# Designing a minibinder for the S23 ribosomal protein

The target is the S23 ribosomal protein from Geoalkalibacter.

Target sequence: MEKPHKKLNVWQKAVDLSVDTYRITESFPKSELFGLVSQMRRAAVSVSANIAEGAARTGPKDQLHFLNIARALLSELDTHLEIALRIKFVSGTDAQLVSSLMTDVDRLLYGYMKSVRKLVS

Starting binder: SKKAEKLEDLKLQLQIAKEMADFYKDMAKENGKNGKGYEKMYKKYAKQYKDDLKKYKKALDGDDDDDDDDDDRRRRRRR

A model of the two together, with the target as the first chain:
């Protein structure tokens, strides 16, 4: 069944980000399975989960709470990606692909939060 | 340009207001008599959509040019 939050552009982009995060971490060293791989995948999945949870709320302040969490998780994932790039677990090409998706998600998140803030007053 | 940035921001806000209005309309429908909170949010976003549409149309016509450093004196004098 198509849940209503699945029609949200920001949710769709966040799911795309999760998929690409899983793809690029497949090539990380097996010793990182419970390290950087686990951390990156958790952060990425949690972005889309928090967007969906915020959308289901009926109060703008509750919506903003979950959107703030999603944005913080996006910043965490960005930090993980930067580390992965500098220690050469991910190629420059793959890092740019994921970074571009993160930029899209962040722009959409910021816009969504701006819209919700108009309702708080 | 700053006008282009303002139009893009307004367009995004308009799209989000429509998406959220549609979302809460669907949520209210799915929850029947328990959907009153969702219906209230639908009405808020539907109003926000109308307001955003007004802002977007005004920005397209050049009525609101405060984000643009370009000289648009002809339009301001006519408002």
């Amino acid at each position: 069944m198509e849940k209503p939050h699945k029609k949200l552009n920001v949710w769709q982009k966040a799911v795309d980000l999760s998929v690409d995060t899983y793809r690029i971490t497949e090539s990380f060293p097996k010793s990182e399975l419970f390290g950087l791989v686990s951390q990156m995948r958790r952060a990425a999945v949690s972005v889309s989960a928090n967007i969906a949870e915020g959308a289901a709320r009926t109060g703008p302040k509750d919506q903003l709470h979950f959107l703030n969490i999603a944005r913080a998780l996006l910043s965490e994932l960005d930090t993980h990606l930067e580390i992965a790039l500098r220690i050469k677990f991910v190629s420059g090409t793959d890092a740019q692909l994921v970074s571009s998706l993160m930029t899209d998600v962040d722009r959409l998140l910021y816009g969504y939060m701006k819209s919700v803030r108009k309702l708080v007053s | 340009s700053k006008k282009a940035e303002k139009l893009e921001d307004l367009k995004l806000q308009l799209q989000i207001a429509k998406e959220m209005a549609d979302f809460y309309k669907d949520m209210a429908k799915e929850n029947g008599k328990n959907g009153k909170g969702y219906e209230k949010m639908y009405k808020k976003y539907a109003k926000q959509y109308k307001d955003d549409l007004k802002k977007y149309k005004k920005a397209l016509d050049g009525d609101d040019d405060d984000d643009d450093d370009d000289d648009d004196r002809r339009r301001r004098r006519r408002r």

All structures and outcomes here are computed predictions, untested by experiment.

## Along the binder's first helix

Should the L12D, M20L mutant bind the target worse than the parent, meaning the best design so far?

Prediction: Yes, worse, so the starting binder remains the parent. Aspartate 12 still leans on target R107 and adds a salt bridge to it. Leucine 20 touches target Y112 but, unlike methionine, misses L8. The salt bridge and new helix 2 contacts with target S115 may not repay the loss of nonpolar surface.

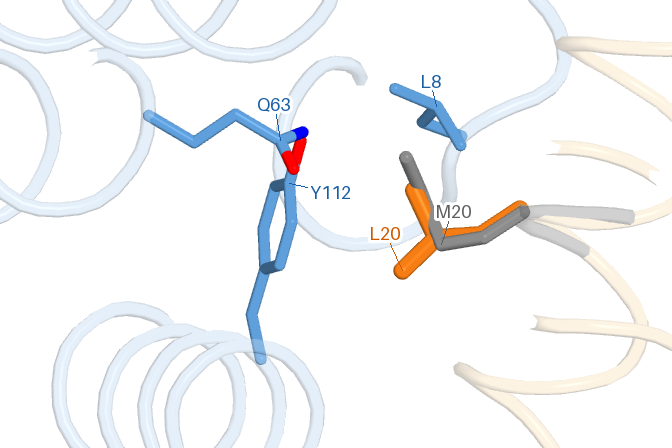
Binder edit M20L near target L8, Q63 and Y112, with the old side chain gray, the new one orange and target residues blue. Each close-up shows one of several predicted models, with close polar atoms joined by dashes; the text goes by what most predictions agree on, which may be fewer bonds.

Does combining L12V and E30D cost anything in binding?

Prediction: Yes, it costs binding. Both edits shorten a side chain. L12 rests against target R107, whereas valine only grazes R107 and G111. E30 lies against target P4, whereas aspartate finds no lasting partner. Lost reach could explain either change, and the parent stays.

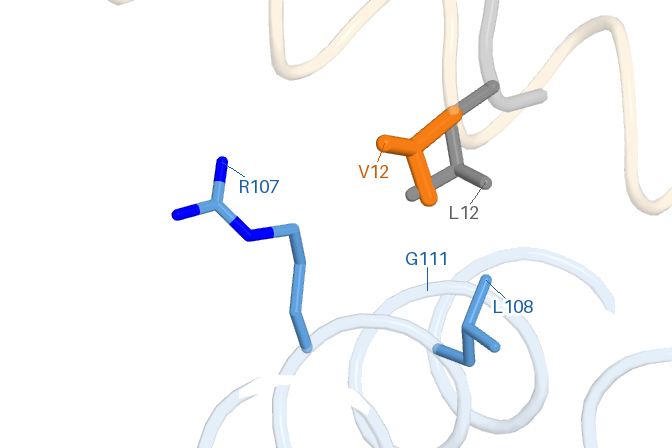
Binder edit L12V beside target R107, L108 and G111.

Would you keep the L12F, F23L mutant or drop it?

Prediction: Keep it; binding improves greatly, and this becomes the parent. The ring at 12 spreads over target R107, L108 and G111, where leucine reached only R107. Leucine 23 keeps all the phenylalanine's partners, target P4, H5, L8 and A55, and may fit them more comfortably. Binder E30 gains a salt bridge to target K3, while D9 and Q13 lose their bonds to target K114 and K118. Neither edit can be credited alone.

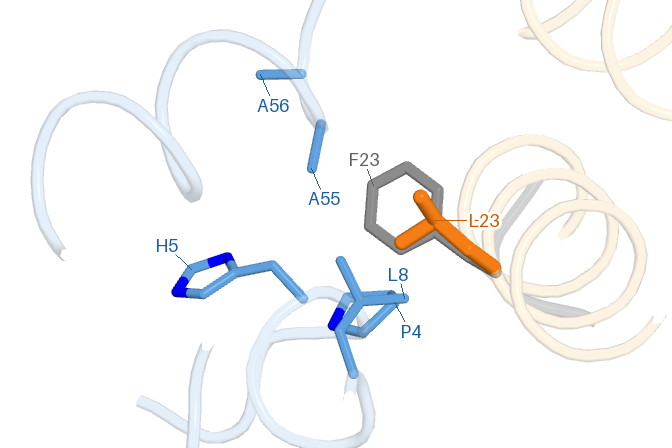
Binder edit F23L among target P4, H5, L8, A55 and A56.

## Where the two helices meet the target

Should the M27Y, Q48I mutant bind worse than the parent?

Prediction: No, it should bind better, and both edits pass into the new parent. Tyrosine 27 adds target A55 to methionine's contacts with P4 and A56. On helix 2, isoleucine 48 gives up glutamine's hydrogen bonds to target S115 and lies against K118 and L119. Both plausibly help by covering nonpolar surface, including the carbon stem of the lysine.

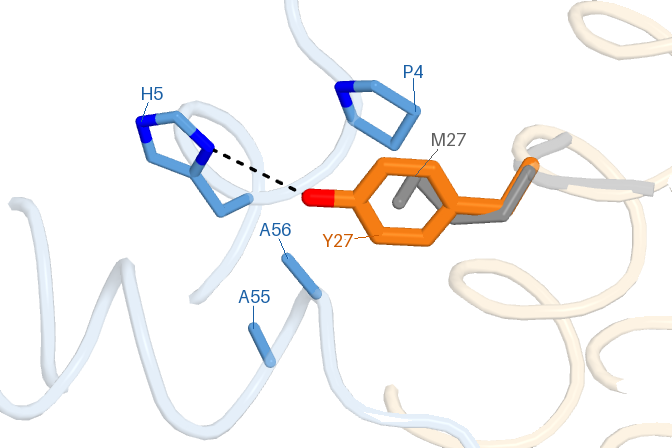
Binder edit M27Y near target P4, H5, A55 and A56.

Is any binding lost with D26A and E30Q?

Prediction: No, binding holds about level, and the parent is retained. Removing these two acids breaks the salt bridges to target K7 and K3, respectively. Both replacements touch target P4, and glutamine 30 hydrogen-bonds to the backbone of target E2. The bridges seem dispensable, perhaps because water competes for these charges.

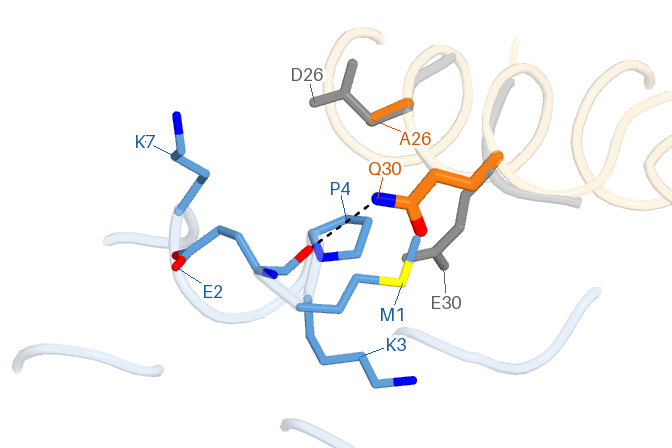
Binder edits E30Q and D26A beside target M1, E2, K3, P4 and K7.

Would you keep or drop the mutant with F12L and M41L?

Prediction: Either way; binding hardly shifts, so the parent stays. Leucine 12 retreats to target R107 alone. Leucine 41 keeps target T58 but loses methionine's contacts with P60 and Q63. Binder Q13 regains its hydrogen bond to target K118, which may compensate. The ring at 12 therefore looks optional in this setting.

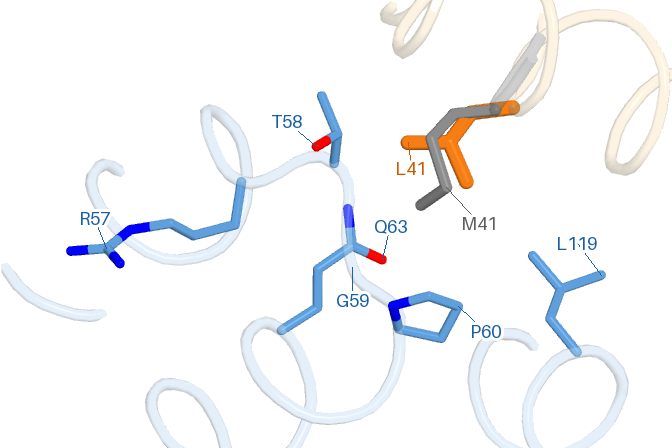
Binder edit M41L near target R57, T58, G59, P60, Q63 and L119.

Do you expect the L23D, K44E mutant to bind worse than the parent?

Prediction: Yes, worse, and it is set aside. Aspartate 23 hydrogen-bonds to the backbone of target H5 and still touches P4 and L8, but loses A55. Glutamate 44 rests on target L119 just as lysine did. The likelier culprit is the charge at 23, since shedding water to enter a largely nonpolar site is costly.

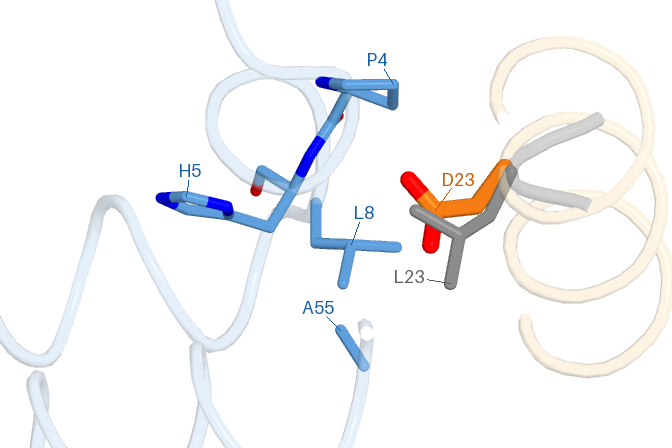
Binder edit L23D among target P4, H5, L8 and A55.

## Around the target's G111 and A56

Does the pair I16L and D52A cost anything in binding?

Prediction: Yes, a great deal, so the parent stands. Leucine 16 meets the same target residues as isoleucine, G111 and Y112. Yet binder Q13 loses its hold on target G111 and K114, and binder E19 loses its bond to the backbone of target N9. Alanine 52 also forfeits the salt bridge to target K118. Leucine's different branching may unsettle helix 1, though the lost bridge could share the blame.

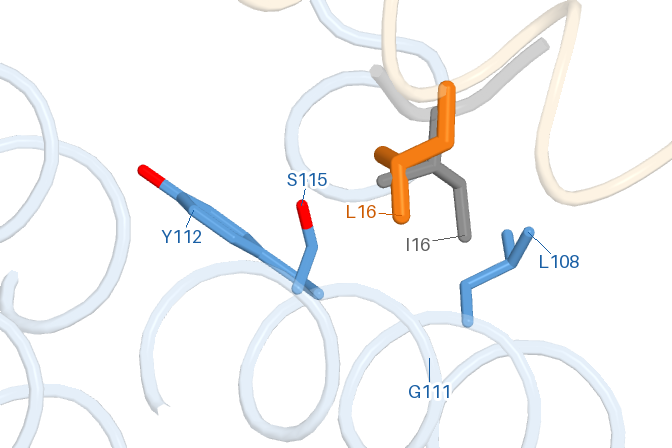
Binder edit I16L beside target L108, G111, Y112 and S115.

Is the F12L, Y27L mutant one to keep or to drop?

Prediction: Either would do; binding stays about the same, and the parent continues. Leucine 12 just brushes target R107 and L108, while leucine 27 keeps target P4 but loses A55 and A56. Binder Y24 also loses A55, although Q13 again bonds to target K118. The contacts do not readily explain why losing both rings matters so little.

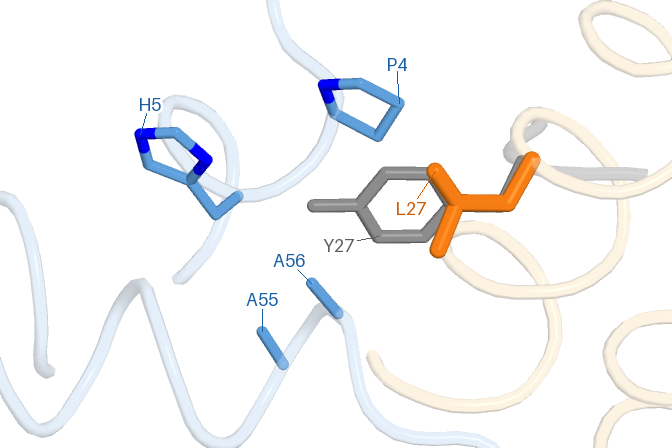
Binder edit Y27L near target P4, H5, A55 and A56.

Should I16H together with Y38W leave binding worse than the parent's?

Prediction: Yes, far worse, and neither edit is kept. In the parent, I16 sits against target G111 and Y112, while Y38 touches target A56 and T58 and hydrogen-bonds to the A56 backbone. The mutant cannot be placed reliably on the target, so its contacts are unknown. A polar histidine may suit the spot beside the glycine poorly, and tryptophan is bulkier than tyrosine and lacks its hydroxyl.

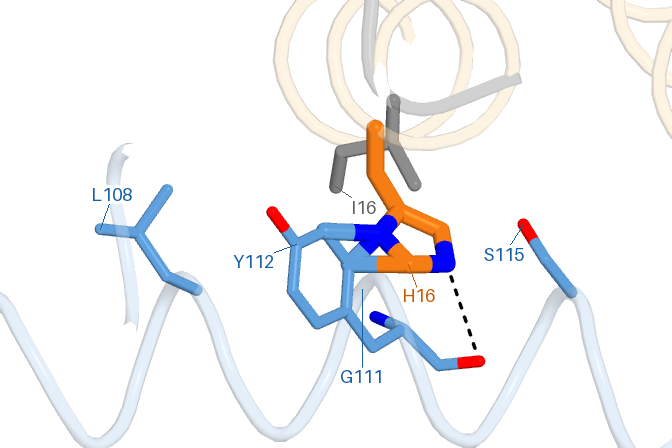
Binder edit I16H with target L108, G111, Y112 and S115.

Is there a price in binding for F12Y and E30M?

Prediction: Yes, binding weakens, and the parent is unchanged. Tyrosine 12 adds hydrogen bonds to the backbone of target R107 and L108 but loses contact with G111. Methionine 30 trades the salt bridge to target K3 for contact with P4. Since the E30Q mutant tolerates losing that bridge, suspicion leans toward the added hydroxyl, which may shift the ring.

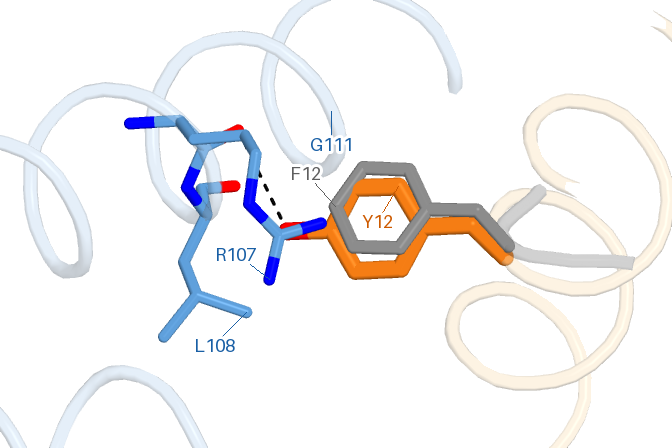
Binder edit F12Y beside target R107, L108 and G111.

## Facing the target's Q63, S115 and K118

Would you keep the Q13L, Y45F mutant or let it go?

Prediction: Either way; binding is about level, so the parent carries on. Leucine 13 stays against target K114 but cannot hydrogen-bond to the G111 backbone. Phenylalanine 45 loses tyrosine's bond to target Q63, keeps S115 and L119, and adds V116. Nonpolar contact may make up for the two missing bonds.

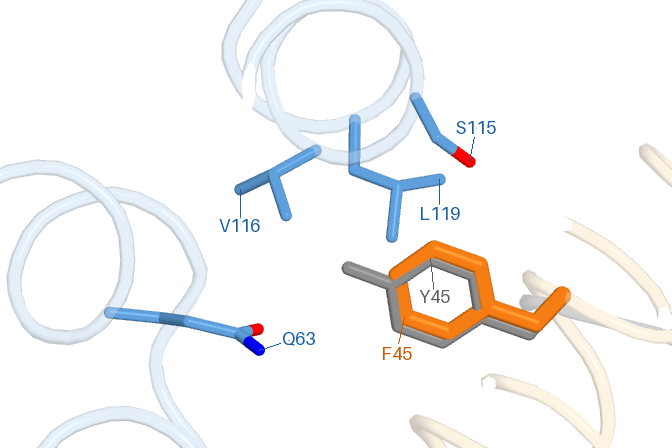
Binder edit Y45F near target Q63, S115, V116 and L119.

Should the Y24E, I48R mutant bind less well than the parent?

Prediction: Yes, less well, and it is not carried forward. Y24 rests on target A55 and Q63 and hydrogen-bonds to Q63 and the backbone of A55 and R57. Glutamate keeps only the Q63 bond. Arginine 48 preserves isoleucine's contacts but puts a positive charge beside target K118, whose salt bridge with binder D52 disappears. Both changes look unfavorable.

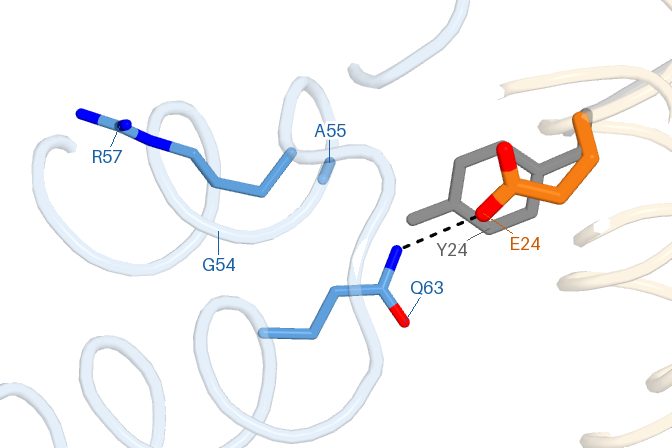
Binder edit Y24E among target G54, A55, R57 and Q63.

Do D26I and I48E cost any binding?

Prediction: No, binding holds roughly steady, and the parent stays. Isoleucine 26 keeps target P4 without the K7 salt bridge, much as alanine did. Glutamate 48 leaves target L119 but forms a salt bridge with K118 and a hydrogen bond with S115. An acid here seems a fair substitute for nonpolar contact.

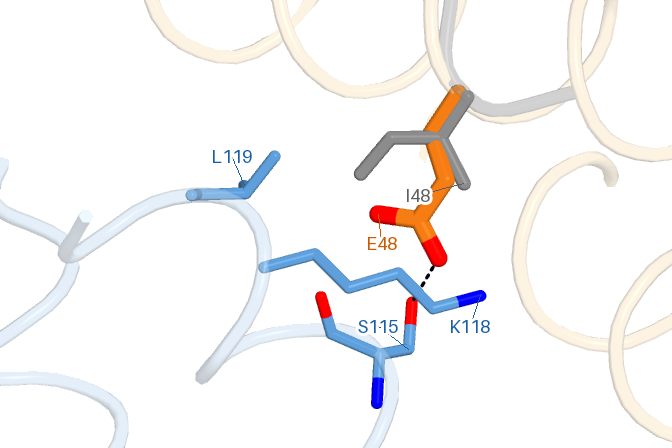
Binder edit I48E beside target S115, K118 and L119.

Would you keep or drop a mutant carrying Y24F and Y27I?

Prediction: Drop it; binding suffers. Phenylalanine 24 lies against target A56, R57 and Q63 but makes none of tyrosine's hydrogen bonds. Isoleucine 27 keeps target P4 and A56 and loses A55, while binder Y38 loses its bond to the A56 backbone. Because the Y27L mutant manages without a ring at 27, the missing hydroxyl at 24 is the stronger suspect.

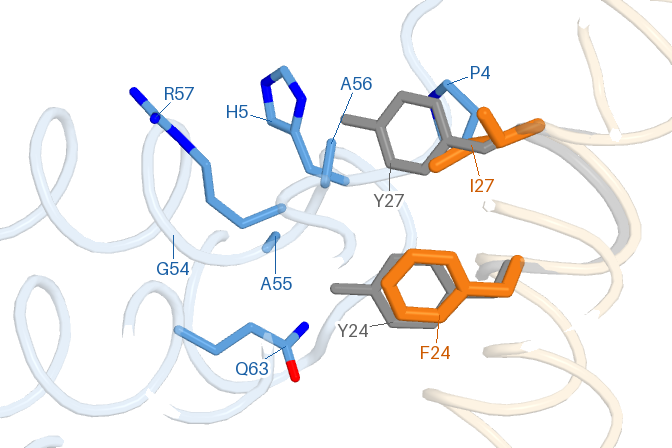
Binder edits Y24F and Y27I near target P4, H5, G54, A55, A56, R57 and Q63.

Should the M20E, Y45M mutant bind worse than the parent?

Prediction: Yes, worse, so the parent remains. Glutamate 20 still touches target Y112 and adds a hydrogen bond to S115, but brings a charge to a spot methionine kept nonpolar. Methionine 45 retains target L119 while losing S115 and the bond to Q63. Burying the acid or losing the ring could each be responsible.

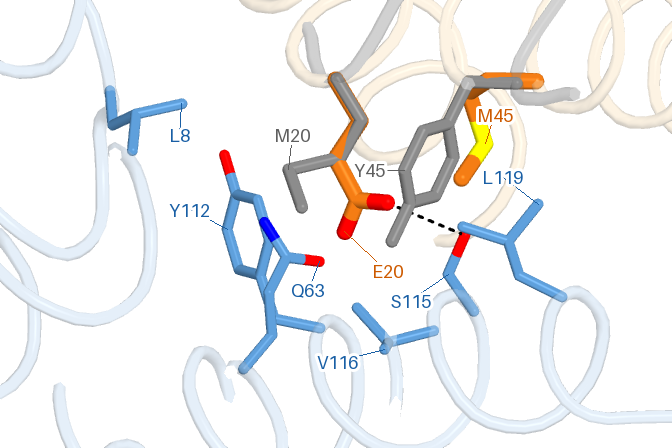
Binder edits M20E and Y45M near target L8, Q63, Y112, S115, V116 and L119.

## What this target wants

The best design carries L12F, F23L, M27Y and Q48I. It has a confidently modelled interface and is predicted to bind far better than the starting binder.

Final binder: SKKAEKLEDLKFQLQIAKEMADLYKDYAKENGKNGKGYEKMYKKYAKIYKDDLKKYKKALDGDDDDDDDDDDRRRRRRR

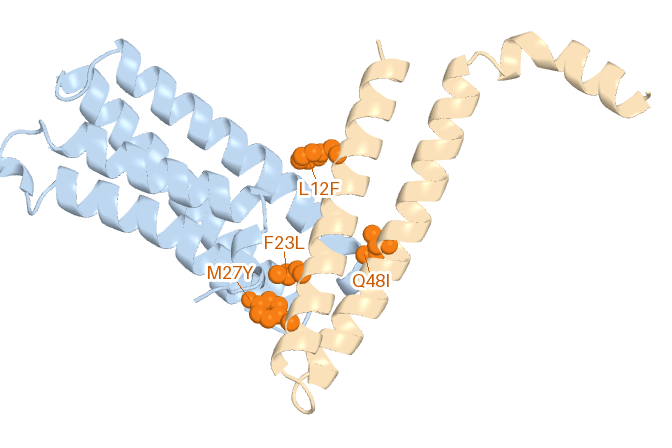
The whole final complex, with the target pale blue, the binder pale orange and the side chains that differ from the start as orange spheres.

Because the edits come in pairs, lessons about single positions are inferences. On binder helix 1, the predictions favor a nonpolar stripe: phenylalanine or leucine at 12 against target R107, isoleucine at 16 against G111 and Y112, methionine at 20 against Y112, and leucine at 23 among P4, H5, L8 and A55. Tyrosines at 24 and 38 are favored for bonding to the target backbone from A55 to R57. Binder position 27 accepts tyrosine or leucine.

On helix 2, the predictions favor an aromatic ring at 45 against target S115 and L119, with isoleucine or glutamate at 48 and aspartate at 52 facing target K118. Binder positions 13, 26 and 41 look more forgiving, as does glutamine at 30.

The predictions argue against acids at binder positions 12, 20, 23 and 24, valine or tyrosine at 12, reshaping I16, removing the Y24 hydroxyl, and adding positive charge beside target K118. A new hydrogen bond or salt bridge is not expected to help reliably when it comes at the expense of a good nonpolar fit.